User: The target is a response regulatory domain-containing protein from Methylophilus.

Target sequence: MNILIVEDDLDTREILSELLELQGHAIVTASEAHHALDILRQPSAIDLLITDVSLPGMSGIELAKISKTIQPAIGIMVCSGYGEQHCEALPFSVEWSQKPLEMDAFMAAIERFSGTRQ

Starting nanobody, numbered sequentially along the chain: QVQLQESGGGLVQAGGSLRLSCAASGSDFIIFSMGWYRQAPGKEREQVAGIRRNGRTNYADSVKGRFTISRDNDTVYLQMNSLKPEDTAVYYCAARAIYRGEYIYADQYWGQGTQVTVSS

This is the structural model for those sequences.
């Protein structure tokens, strides 16, 4: 899959990128929402957006909504931490991942987007 | 648990060279980045050099052009050339790693340190 990771912490961004590359995915990263939107406006299809709820300037939920308008087939995963409010119902499916992210659960959630369920 | 084993420290004349090595061991770990830190007496520990799994490197300004970090799987090396007395310190190997089957949270692991002494 072509996966866009939006994460403002450099170490977390690099760790998630390396984990998913080890599983055979192609990874593009952004440190904030505007860079992510610039990437989404390029011709290359993104299969999955992985974003935190809390981003500088724009929530990950807002980013997900805009991403769906730019690339309607994009899968959405939102990572939420302790104390973050659950979001309202959305007009599209979202895979929710609770922080701290567990390795096996996170990888299983990623496999749900790969187009083959085994 | 990740264990880091350093070697290669010692006493050297100014202008000389040393090569440090550090092997990381531990079942079921993914090691992302490795590097070298140093601590001189009365000073805070500082990063000297780092290297990521993709080969990207970074260096402290004080060692650029003199030190070279390299990596072979889970073993990291530091080639130290044109050594100066101010390079005298305990050098620590460091790694960021995740234990498989646990949270995606990289901890920093440290070696016990190896003394490098540069005499004038």

Reply: All structures here are generated by modelling, and their binding outcomes are predicted rather than measured.

User: The first mutant combines F32L and S33T in CDR1 with N54S in CDR2. The starting nanobody has no reliable pose to read contacts from. What is the expected binding outcome?

Reply: Probably improved binding, so this becomes the incumbent, the design to beat. Leu32 packs against target Glu18, Thr33 hydrogen-bonds to that glutamate through both backbone and side chain, and Ser54 grazes target Glu21. Hydroxyl groups suit an acidic helix, though no single substitution can take the credit.

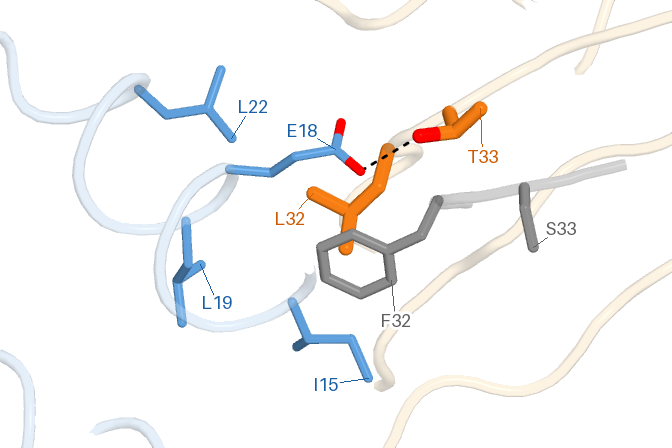
F32L and S33T near target Ile15, Glu18, Leu19 and Leu22, with old side chains gray, new ones orange and target residues blue. Each close-up shows one of several predicted models, with close polar atoms joined by dashes; only those that persist from model to model count as bonds in the text.

User: In CDR3, Ile98 packs against target Ile15 and Met103. Is I98V at least as good as the incumbent?

Reply: Yes, it is predicted to match it, and the incumbent stays. The shorter valine keeps only Met103, which suggests the Ile15 contact is dispensable here.

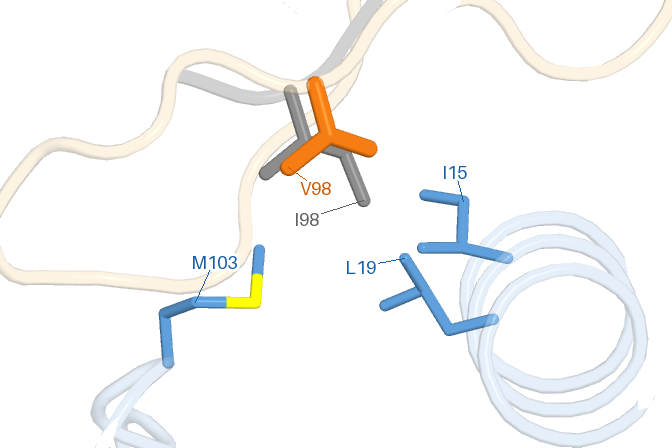
I98V beside target Ile15, Leu19 and Met103.

User: Ser54 only brushes target Glu21. Does S54T leave binding better or worse?

Reply: Neither; predicted binding is about equal, so serine remains. Threonine packs against Glu21, but binder Arg52 loses its salt bridge to target Glu14, and binder Ile98 its contact with target Met103. The gain and losses may cancel.

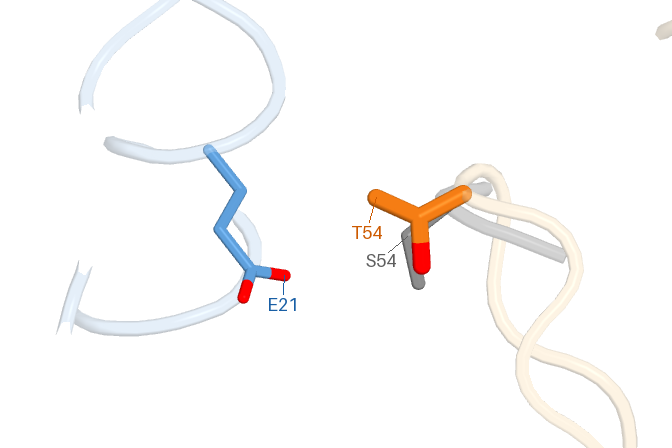
S54T beside target Glu21.

User: Next come L32F and, in CDR3, E102Q and Y103R. Leu32 rests on target Glu18, binder Glu102 shares a backbone hydrogen bond with target Met103, and Tyr103 lies against target Pro100, Leu101 and Glu102. How would you describe the impact?

Reply: Negative, most likely, and no dependable pose emerges. Restoring the bulky phenylalanine or taking the ring away from the target's loop could be responsible, but the three changes cannot be separated.

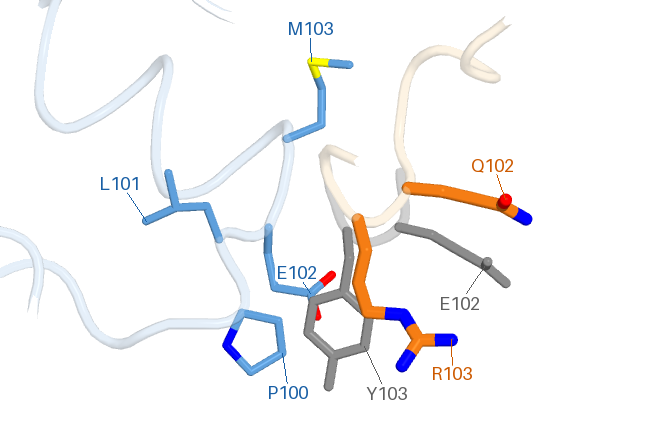
Y103R and E102Q near target Pro100, Leu101, Glu102 and Met103.

User: Does L32R alone raise, lower or preserve binding, given that leucine packs against target Glu18?

Reply: It lowers predicted binding sharply, leaving no convincing pose. Arginine might seem a natural partner for glutamate, but this spot probably needs a compact, nonpolar group against the helix.

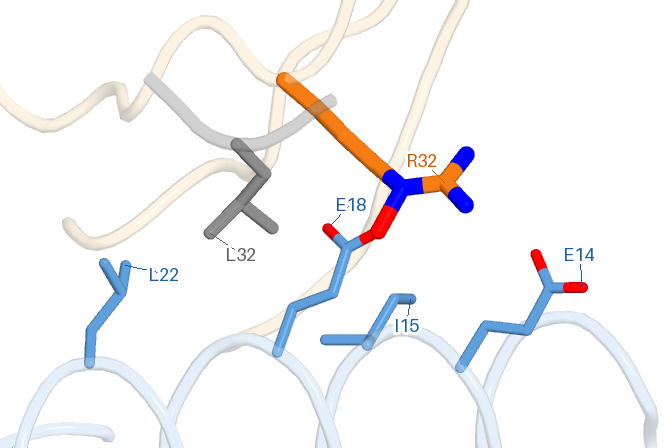
L32R near target Glu14, Ile15, Glu18 and Leu22.

User: In CDR2, Arg52 forms a salt bridge with target Glu14 and packs against Glu18, while Tyr103 covers target residues 100 to 102. Should R52Y with Y103W go into affinity maturation?

Reply: No; the pair is predicted to undermine binding, and the pose becomes uncertain. Tyrosine cannot supply the positive charge, and tryptophan may be too large for the loop site. Either could explain it.

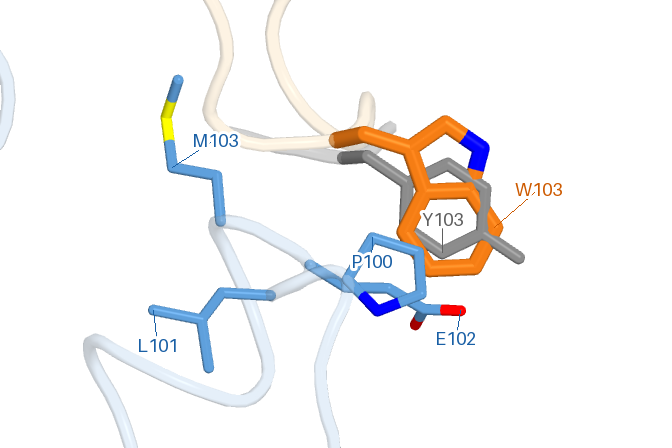
Y103W near target Pro100, Leu101, Glu102 and Met103.

User: In CDR3, Tyr99 has no lasting target contact. Ile104 packs among target Leu16, Leu19, Leu101, Met103 and Phe106, and its backbone bonds to that of Leu101. What do you expect from Y99V with I104T?

Reply: Probably much diminished binding, with no trustworthy pose. A smaller, polar threonine would fill that hydrophobic pocket poorly, although Tyr99 might also support the binder's loop.

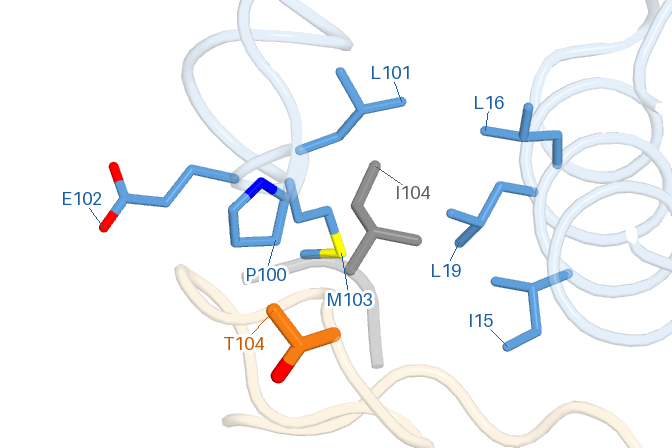
I104T among target Ile15, Leu16, Leu19 and residues Pro100 to Met103.

User: Leu32 and Arg52 both lean on target Glu18, and Arg52 pairs with target Glu14. Does L32Y with R52N at least equal the incumbent?

Reply: No, it falls far short in the predictions, and no pose is convincing. Asparagine lacks arginine's reach and charge, while tyrosine may crowd the helix.

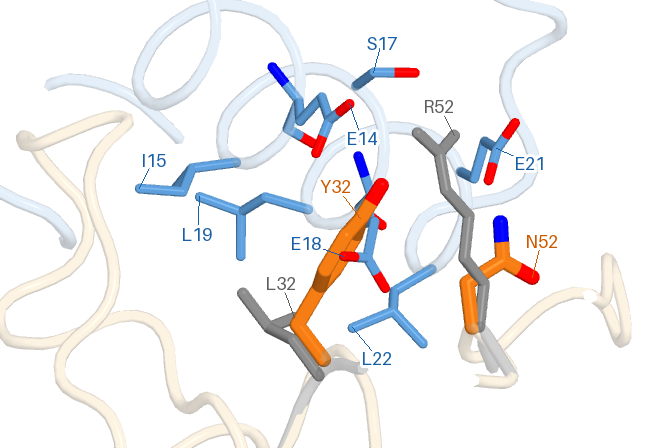
R52N and L32Y laid onto the earlier design's pose, near target Glu14, Ile15, Ser17, Glu18, Leu19, Glu21 and Leu22.

User: Binder Glu102 holds target Met103 through a backbone hydrogen bond. Is binding better or worse with E102G?

Reply: Better, as modelled, making this the incumbent. Glycine keeps the same bond, so contacts alone do not explain the gain. Removing a negative charge near an acidic target may help, as may a more flexible turn.

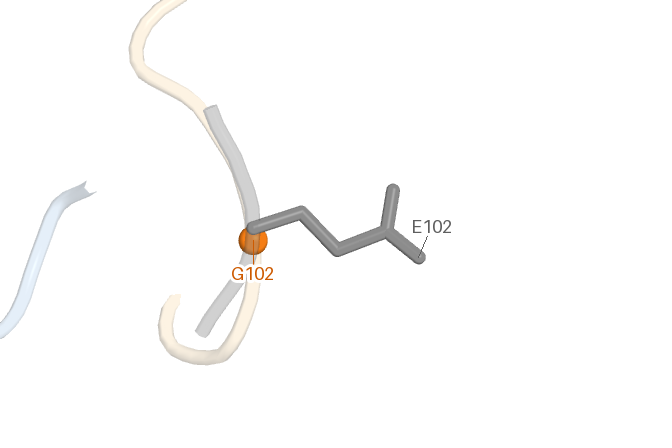
E102G, with no target residue close enough to be drawn.

User: Gly101 in CDR3 makes no consistent target contact. What impact does G101T have?

Reply: Negligible, most likely, so the incumbent stands. Threonine just brushes target Met103, apparently too lightly to matter.

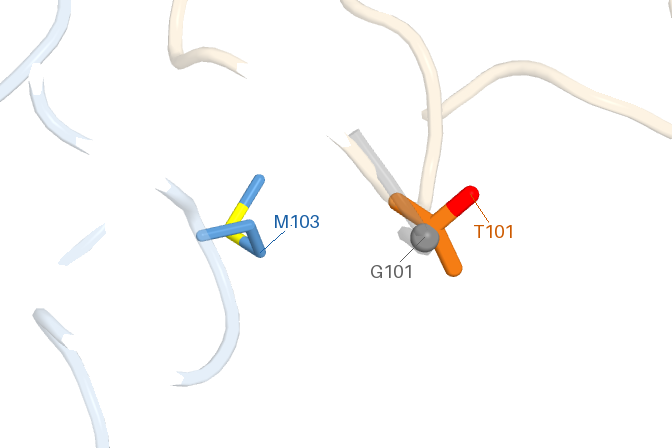
G101T beside target Met103.

User: Leu32 sits against target Glu18, and Ile104 fills the hydrophobic pocket. Does L32Y with I104S raise, lower or preserve binding?

Reply: It is predicted to lower it greatly, with no reliable pose. Serine would leave the pocket largely empty, but tyrosine at 32 also appears in an earlier, much weaker prediction, so the blame may be shared.

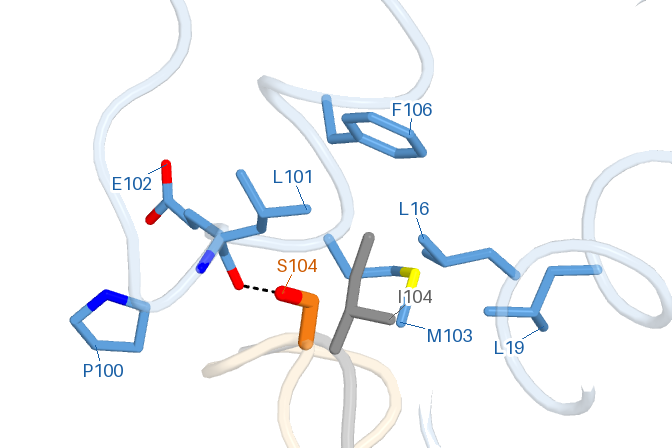
I104S among target Leu16, Leu19, residues Pro100 to Met103, and Phe106.

User: Ile30 in CDR1 lightly touches target Leu19, Leu22 and Met103, and Arg100 in CDR3 skims target Met103 and Asp104. Should I30Y with R100L go forward?

Reply: No; modelled binding is weaker. Tyr30 packs against Leu22 alone, and Leu100 has no steady partner. Losing a positive charge near Asp104 could matter, as could the added bulk at 30.

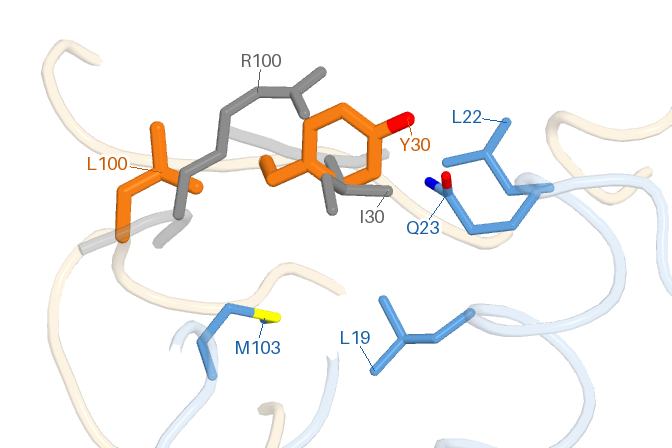
I30Y and R100L near target Leu19, Leu22, Gln23 and Met103.

User: Tyr103 now packs against target Pro100 and Glu102. What is the expected outcome of Y103F?

Reply: Probably unchanged binding, and tyrosine stays. Phenylalanine keeps both contacts and adds target Leu101, suggesting that the ring does the work and the hydroxyl is optional.

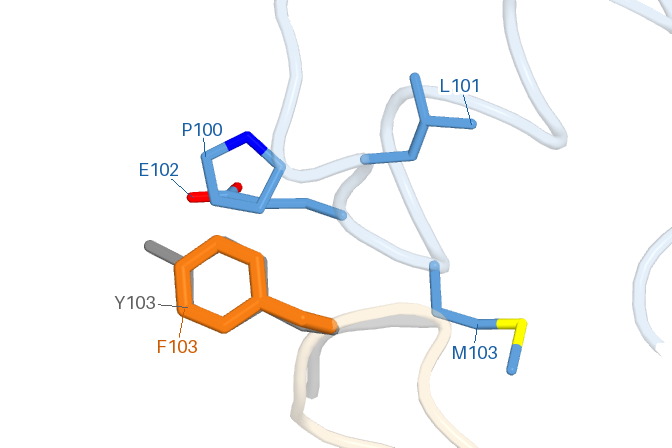
Y103F beside target Pro100, Leu101, Glu102 and Met103.

User: Arg100 grazes target Met103 and Asp104, Tyr103 lies on the target's loop, and Ile104 occupies the pocket. Does R100G with Y103I and I104K measure up to the incumbent?

Reply: No, it is predicted to fall well below, without a credible pose. Burying lysine's charge among hydrophobic residues is the likeliest problem, though the ring and the arginine disappear too.

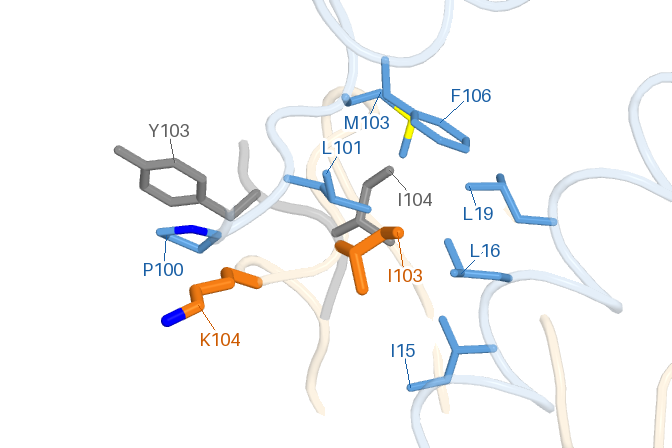
Y103I and I104K laid onto the earlier design's pose, near target Ile15, Leu16, Leu19, Pro100, Leu101, Met103 and Phe106.

User: Arg53 in CDR2 packs against target Leu22, and Ile98 now against target Leu19 and Met103. Does R53K with I98V bind better or worse?

Reply: Better, by prediction, and both enter the incumbent. Lys53 keeps Leu22, Val98 keeps only Met103, and binder Ile30 now packs against Leu19, perhaps using the freed space. I98V alone is about neutral in an earlier background, so lysine or the combination may be responsible.

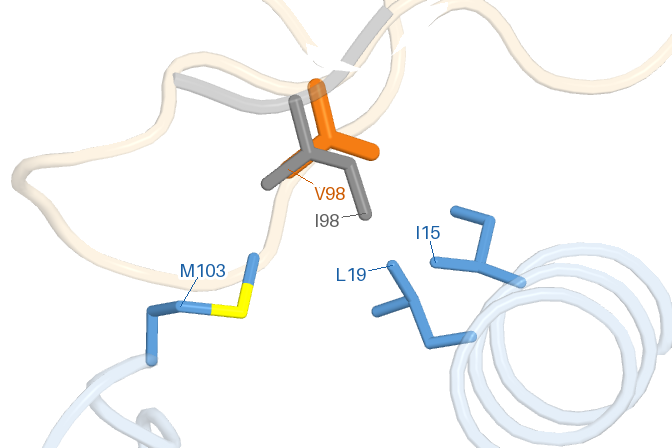
I98V beside target Ile15, Leu19 and Met103.

User: Thr57 in CDR2 has no regular target contact, and Gly101 now just reaches target Glu102. How would you describe the impact of T57A with G101T?

Reply: Positive, most likely, and both carry forward. Ala57 also lacks a steady contact, while Thr101 brushes target Glu102, Met103 and Asp104. Binder Gly102 gains a backbone hydrogen bond to target Glu102, and Val98 loses target Met103. CDR3 may settle more favorably, but G101T alone makes little difference earlier, so the credit is uncertain.

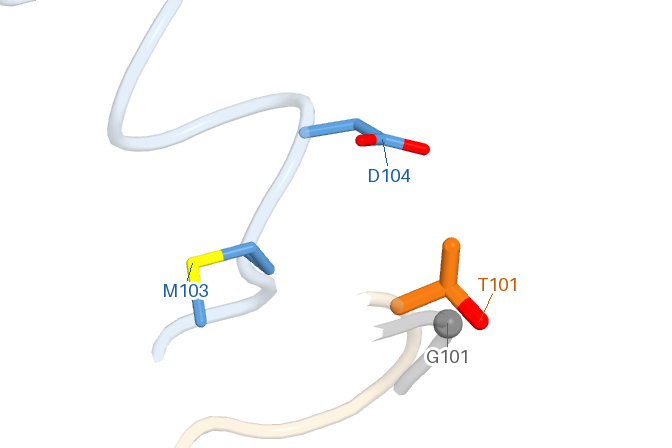
G101T beside target Met103 and Asp104.

User: In CDR3, Ala106 packs against target Ile15, and Asp107 has no stable target contact. Does A106G with D107Y raise, lower or preserve binding?

Reply: It raises predicted binding, giving a new incumbent. Gly106 only grazes Ile15 and Tyr107 finds no steady partner, so the contacts offer no explanation. Shedding another negative charge or reshaping the loop may help.

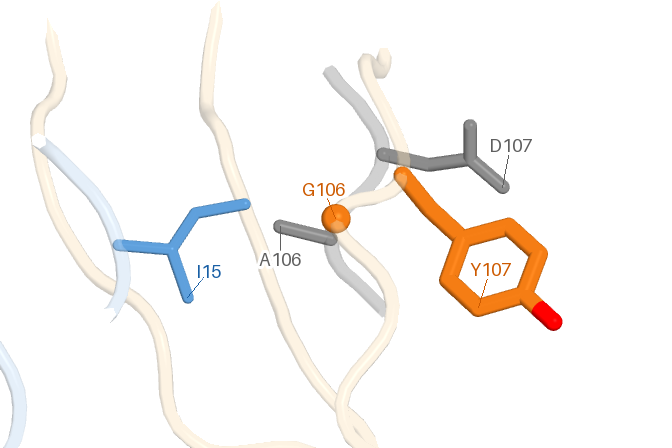
A106G and D107Y near target Ile15.

User: Which design is best overall, and what does this target want from a binder?

Reply: That last mutant is best, with a confidently modelled interface and far better predicted binding than the start.

Final sequence: QVQLQESGGGLVQAGGSLRLSCAASGSDFIILTMGWYRQAPGKEREQVAGIRKSGRANYADSVKGRFTISRDNDTVYLQMNSLKPEDTAVYYCAARAVYRTGYIYGYQYWGQGTQVTVSS

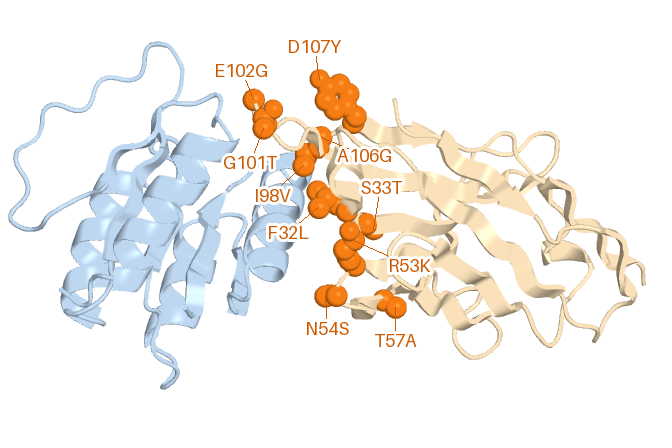
The final complex, with the target pale blue, the binder pale orange and side chains that differ from the start as orange spheres.

The predictions favor positive and hydrogen-bonding groups along the target's acidic helix. Binder Arg52 forms salt bridges with target Glu14 and Glu21 and hydrogen-bonds to Ser17, while Thr33 bonds to target Glu18 and Ser54 to target Glu21. Nonpolar packing completes this patch, with binder Leu32 on target Ile15 and Glu18, and the chains of Lys53 and Arg96 on target Leu22 and Ile15 respectively.

In CDR3, they favor hydrophobic Ile104 in the pocket of target Leu16, Leu19, Leu101, Met103 and Phe106, tyrosine or phenylalanine at 103 against target Pro100, and glycine at 102. The backbones of binder residues 102 and 104 hydrogen-bond to the target's loop.

They disfavor arginine at binder position 32 and, less strongly, glutamate at 102. Aromatic rings at 32, replacements for Arg52, and polar or charged residues at 104 also look best avoided, although that evidence comes only from combined substitutions.